# Fitting a minibinder to an archaeal ATP-binding protein

A lone phenylalanine marks this binding site, sharing its helical surface with leucines and a cluster of glutamates. The target is an ATP-binding protein from Methanomicrobiaceae, possibly just one domain of it, and the binder is an 84-residue helical miniprotein.

Target sequence: MSRIFYYRTDSLTVDKLSTLSEAFSDYLLMLLVPEKVSMKAELIFEEITQNIVNHGYILGGFFSFRCTFNGEVIEMEFRDRGKVFNPLKDAPLPDMDSPVEERDIGGLGVHLVKEFSDDMIYTRDGTENVLMLNKIIRNF

Starting binder: GREELEKYLDWLESMLPKLAEKYGNAAEQVVKDYFDALADPSTGMTEEEIFEKYQIDMRYVIGPFIRRVDAVQELIERTEKALA

Every structure here, and every gain or loss in binding, is a computational estimate rather than a measurement. Each variant is built on the baseline, the best design up to that point, and compared with it. Edits always refer to binder positions.

## Helix 1 and the far half of helix 2

Binder Tyr34 rests against target Met39. Should we expect Y34F to leave binding intact, or change it?

Result: Change it, for the worse, by prediction. The variant has no reliable pose. Only a hydroxyl is removed, and the Met39 contact does not explain why that matters.

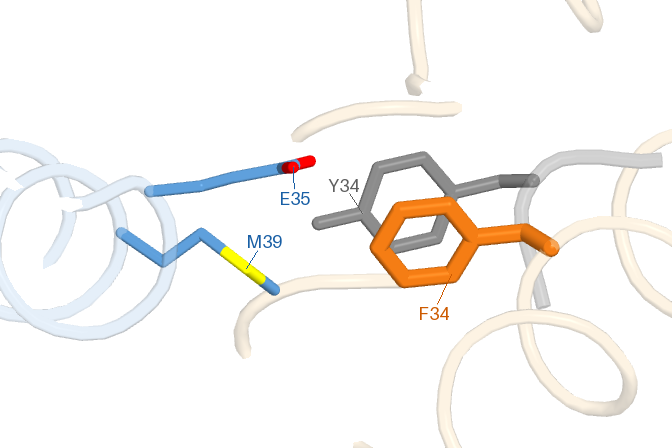
Y34F near target Glu35 and Met39, with the old side chain gray, the new one orange and target residues blue. Throughout, dashed lines are the polar contacts of just the one model drawn; some don't hold up in repeat predictions, and the text doesn't count them.

Binder Leu19 has no steady target contact, while Arg68 pairs with target Glu47, hydrogen-bonds to Gln50 and lies against Ile105 and Leu112. Weaker or stronger: the binder with L19V+R68V?

Result: Weaker, as modelled, with no dependable placement. Valine cannot replace arginine's reach or charge, a plausible cause, but the two edits cannot be judged separately.

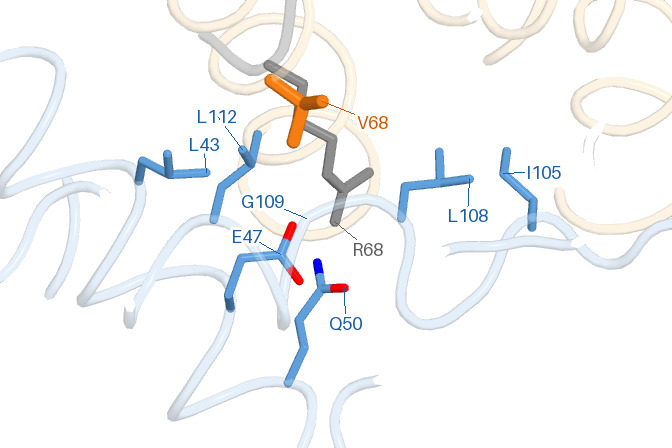
R68V with target Glu47, Gln50, Ile105 and Leu112.

Binder Ala71 nestles against target Leu112 and Phe116. If A71I went in, would the complex be more or less stable?

Result: Much less stable, in the prediction, and no clear pose emerges. Isoleucine is hydrophobic like its neighbors but probably too bulky here.

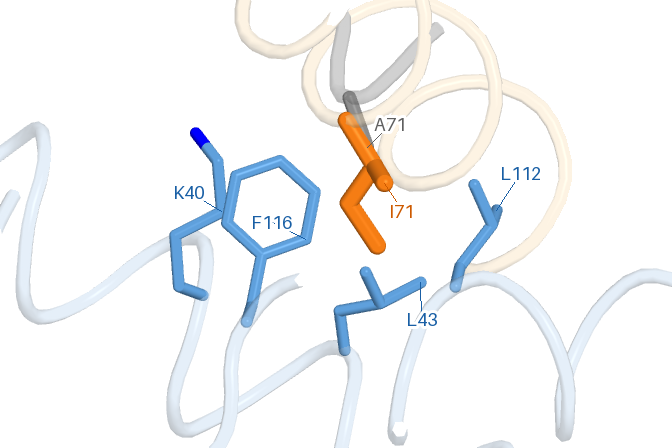
A71I with target Leu43, Leu112 and Phe116.

Binder Lys22 makes no consistent contact with the target. If we introduced K22R, should we expect improvement?

Result: No, expect a decline. The pose becomes uncertain although the charge is kept, and the contacts offer no explanation.

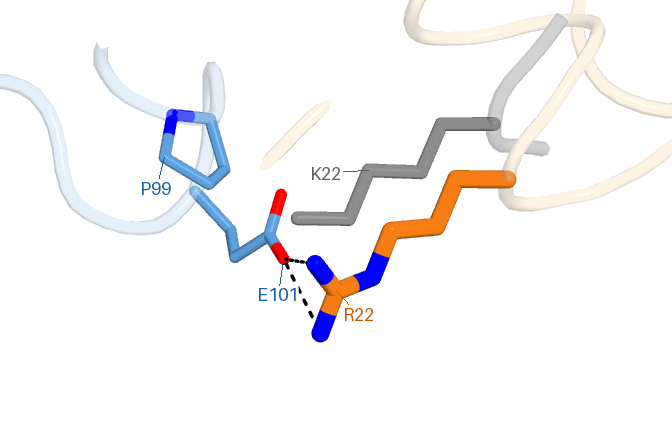
K22R near target Pro99 and Glu101.

Would A71K, replacing the alanine against target Leu112 and Phe116, leave binding intact or change it?

Result: The prediction is a large change for the worse, without a credible pose. Lysine adds a charge that is costly to bury, but the similar result with isoleucine suggests that size is the shared problem.

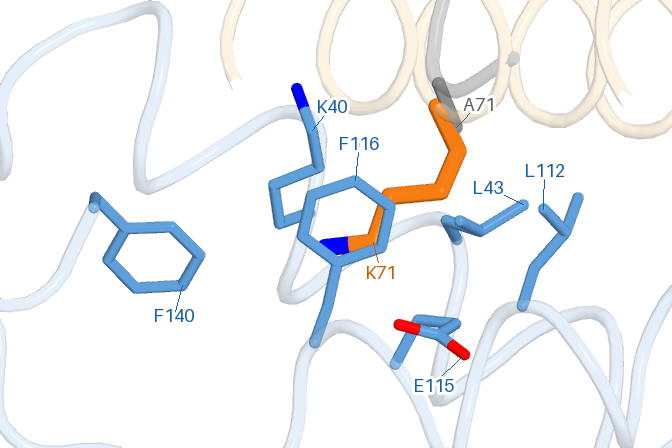
A71K with target Leu112, Glu115 and Phe116.

Binder Arg67 forms salt bridges with target Glu42 and Glu46 and leans on Met39 and Leu43. Is binding weaker or stronger with R67K?

Result: Predicted to be weaker, with the placement unresolved. Arginine's broad guanidinium group can probably span two carboxylates better than lysine's single amine.

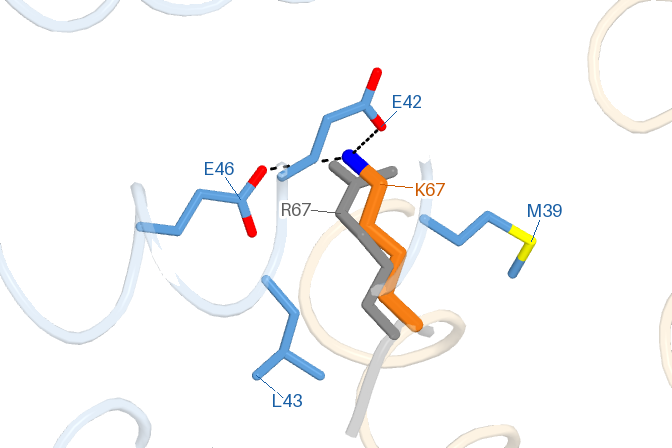
R67K with target Met39, Glu42, Leu43 and Glu46.

## The near half and middle of helix 2

Binder Glu47 lies near the like-charged target Glu42, and binder Pro64 touches target Glu46. With E47P+P64G, would the complex be more or less stable?

Result: More stable, as computed, so both edits join the baseline. Pro47 sits against target Glu35, while Gly64 only grazes Glu46. Binder Tyr34 and Leu38 also reach Glu35, and binder Glu48 comes close to its like charge. Some contacts go, including Tyr60's hydrogen bond to target Thr49. Relief of charge repulsion or removal of a mid-helix proline could help, but neither edit is tested alone.

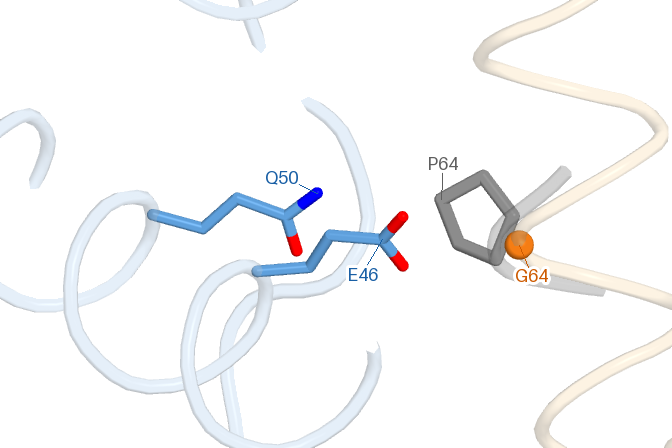
P64G with target Glu46 and Gln50.

Binder Glu48 now sits near target Glu35, acid beside acid. Should we expect E48R to improve the binder?

Result: Yes, improvement is expected, and the edit is kept. Arg48 forms a salt bridge with target Asp26, hydrogen-bonds to Ser25 and rests on Leu29. The gain likely comes from trading repulsion for attraction.

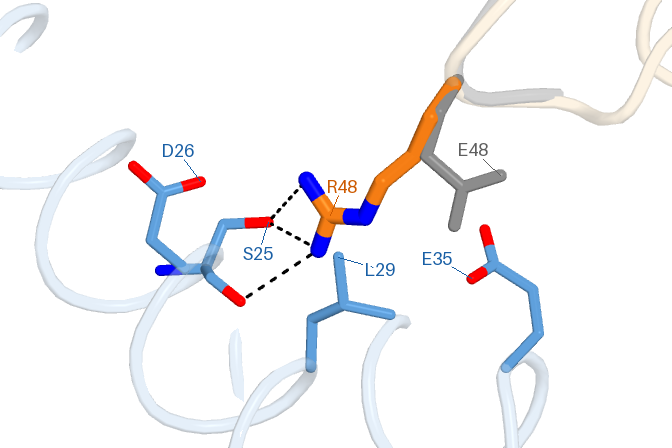
E48R with target Ser25, Asp26, Leu29 and Glu35.

Binder Phe65 has no lasting contact with the target. Should F65H leave binding intact, or change it?

Result: Change it, for the better, in the model, and His65 enters the baseline. It makes no steady contact either, so the effect appears indirect. On helix 1, Lys7 gains a salt bridge to target Asp97, and Tyr8 gains contact with Met96 and a hydrogen bond to His111 while leaving Leu108. Binder Trp11 loses target Ile105, and Tyr34 loses Met39. The binder's helices may settle differently.

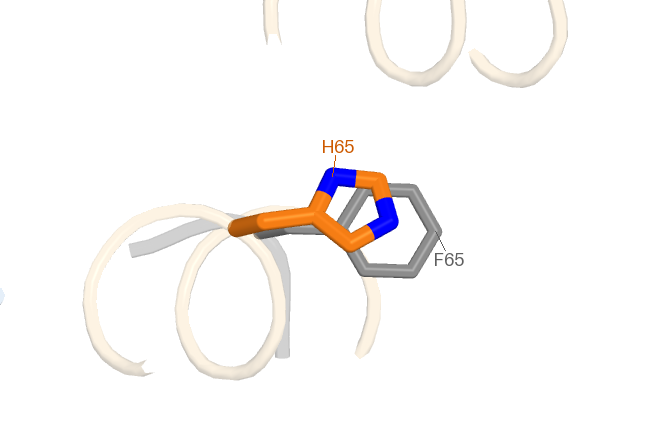
F65H, with no target residue close enough to be drawn.

## The Ser18 patch and the Met96 loop of the target

Binder Lys53 only brushes target Asp15. Weaker or stronger with K53F?

Result: Much weaker, by prediction, with no trustworthy pose. Lost attraction to the acidic surface may contribute, though so faint a contact hardly explains the drop.

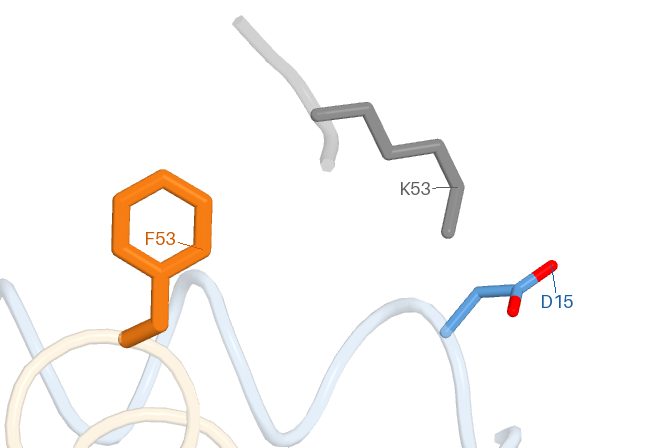
K53F near target Asp15.

Binder Ile56 lies against target Ser18. If I56V went in, would the complex be more or less stable?

Result: Far less stable, as modelled. Val56 still touches Ser18, but the binder shifts, losing its Lys7 bridge to target Asp97 and its Tyr8 bond to His111. Tyr8 picks up target Pro94 and Leu108 instead. Isoleucine's extra carbon may help set the angle of the whole binder.

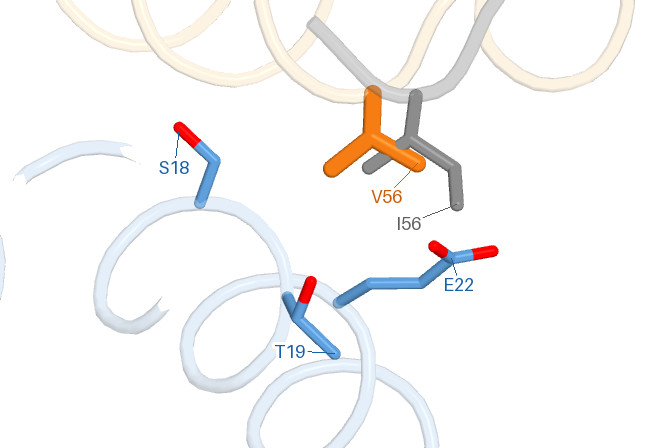
I56V with target Ser18, Thr19 and Glu22.

Binder Arg59 forms a salt bridge with target Glu22. If we introduced R59Y, should the binder improve?

Result: No, expect a steep decline. No convincing pose is found, probably because neutral tyrosine cannot maintain the charge pair.

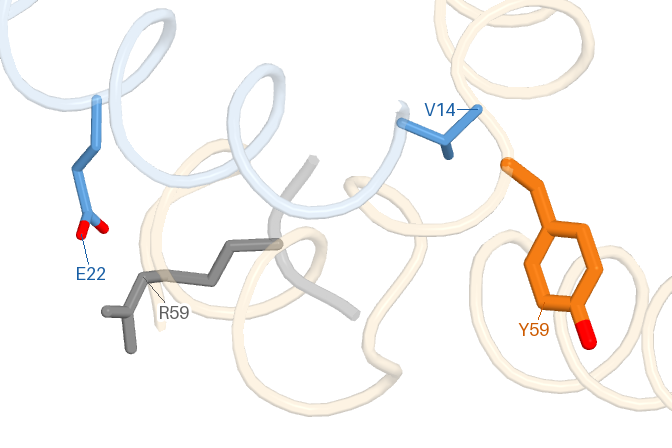
R59Y with target Val14 and Glu22.

Binder Trp11 covers target Pro94, Met96, Leu108 and His111, while binder Ser14 touches target Val100 and hydrogen-bonds to Arg103. Would W11I+S14A leave binding intact, or change it?

Result: Change it, greatly for the worse, according to the prediction. Ile11 keeps only Met96, and Ala14 holds no steady contact. The salt bridges from binder Lys7 and Asp10 to target Asp97 and Arg103 also disappear. Losing both a broad ring and a hydroxyl likely loosens the grip on this loop, though each edit's share is unknown.

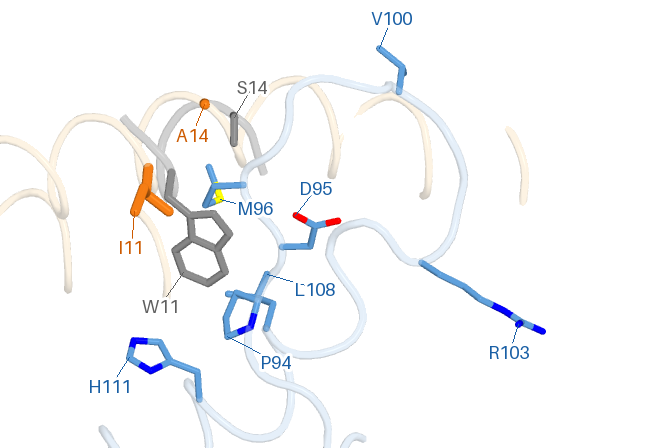
W11I+S14A with target Pro94, Met96, Val100, Arg103, Leu108 and His111.

Binder Asp57 hydrogen-bonds to target Ser18. Is the binder weaker or stronger with D57V?

Result: Far weaker, as computed, and its position is uncertain. Valine's side chain cannot accept a hydrogen bond, which may leave the serine hydroxyl without a partner.

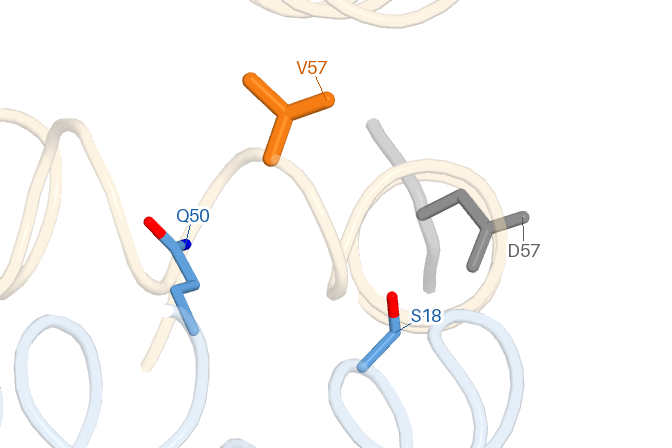
D57V with target Ser18 and Gln50.

## The Phe116 patch and the acidic surfaces of the target

Binder Leu75 rests on target Glu115 and Phe116. Would L75F make the complex more or less stable?

Result: Much less stable, by prediction, with no settled pose. Aromatic rings can pair well, but this larger, rigid one probably does not fit where leucine does.

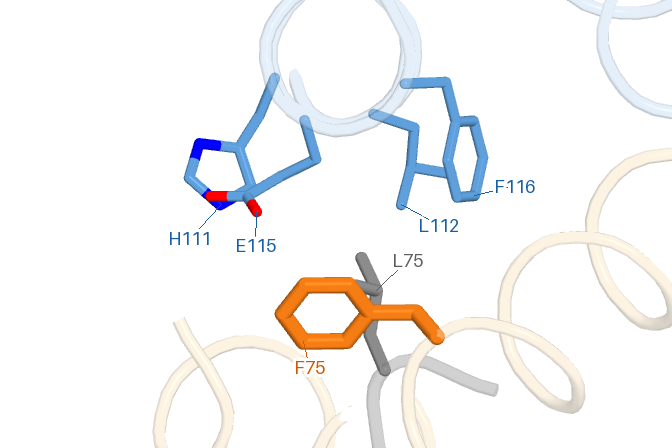
L75F with target His111, Leu112, Glu115 and Phe116.

Binder Arg67 still bridges target Glu42 and Glu46, beside Met39 and Leu43. Should we expect R67E to bring improvement?

Result: No, a sharp decline is expected, and the model cannot place the binder reliably. Glutamate would face two like charges. Together with R67K, this suggests that both arginine's charge and its shape count.

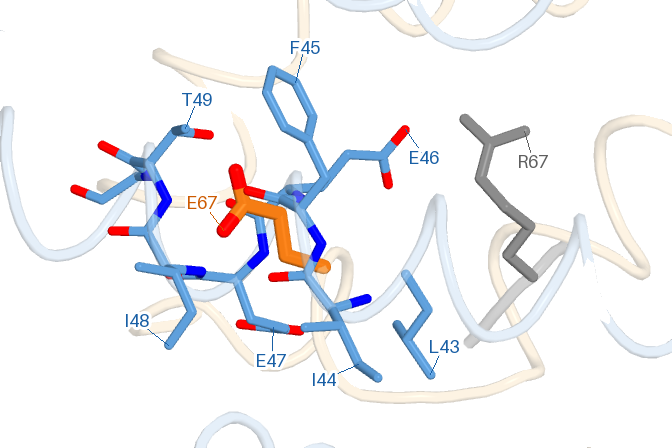
R67E with target Leu43, Glu46, Glu47 and Gln50.

Binder Arg68 now pairs with target Glu46 and Glu47 and lies along Leu43. Should R68I leave binding intact, or change it?

Result: A large change for the worse is predicted. Ile68 just skims target Leu112, and the binder moves, losing its contacts from Ile56, Asp57 and Arg59 to target Ser18 and Glu22. The arginine's salt bridges appear to anchor helix 2, consistent with the earlier variant carrying valine here.

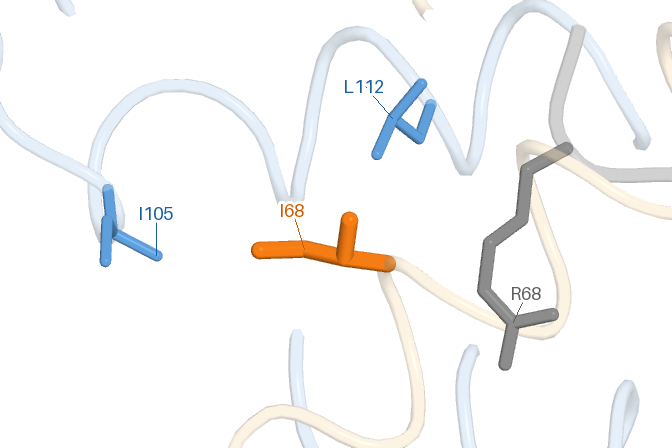
R68I with target Ile105 and Leu112.

Binder Lys53 remains in glancing contact with target Asp15. Weaker or stronger with K53E?

Result: Much weaker, in the model, with no firm pose. Repulsion from Asp15 is possible. Since neutral phenylalanine also fares badly, losing lysine's positive charge may be the common cause, though the contacts cannot establish that.

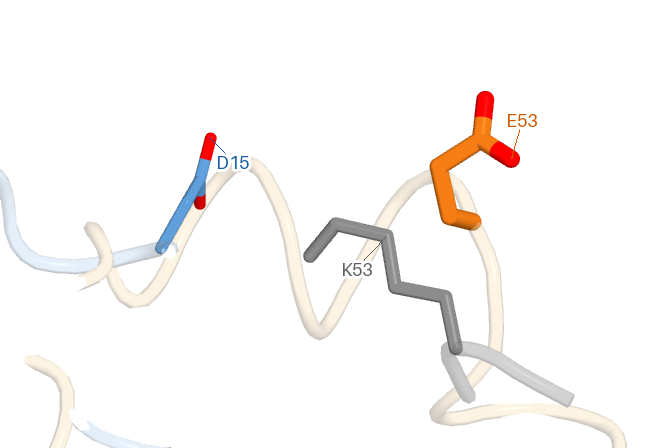
K53E near target Asp15.

Binder Val72 fits against target Leu108 and Leu112. If V72S went in, would the complex be more or less stable?

Result: Far less stable, as predicted, and no reliable arrangement appears. Small, polar serine probably leaves a gap and puts a hydroxyl among hydrophobic side chains.

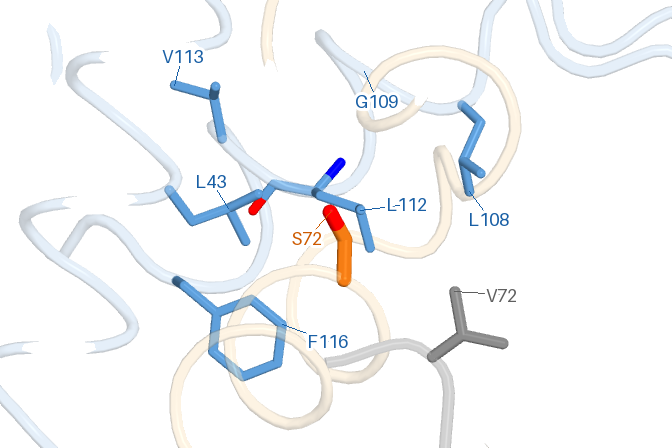
V72S with target Leu43, Leu108, Leu112 and Phe116.

## The whole interface

The best design carries E47P+E48R+P64G+F65H. Its modelled interface is confident, and it is predicted to bind far better than the starting binder.

Final binder: GREELEKYLDWLESMLPKLAEKYGNAAEQVVKDYFDALADPSTGMTPREIFEKYQIDMRYVIGGHIRRVDAVQELIERTEKALA

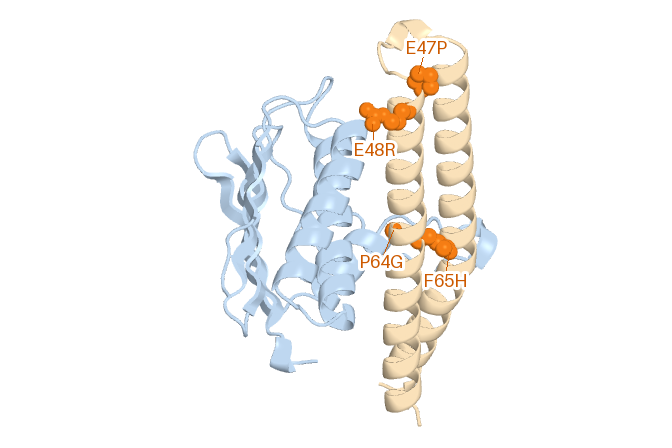
The final complex, with the target pale blue, the binder pale orange and side chains that differ from the start as orange spheres.

The predictions favor a snug hydrophobic fit over target Leu108, Leu112 and Phe116, with tiny alanine at binder position 71, valine at 72 and leucine at 75. Extra bulk at 71 or 75 is disfavored, as is a small polar residue at 72.

Beside that patch, they favor arginines at binder positions 67 and 68 for target Glu42, Glu46 and Glu47, and at 59 for Glu22. Target Ser18 is best met by binder Ile56 and the hydrogen-bonding Asp57. On helix 1, Trp11 and Ser14 are favored as a pair against the target loop from Pro94 to Arg103, with Lys7 and Asp10 supplying salt bridges.

At the margins, the predictions prefer arginine at binder position 48, lysine at 53, histidine at 65, and Pro47 together with Gly64. They argue against placing acids beside the target's acids, and against assuming that a conservative edit is harmless.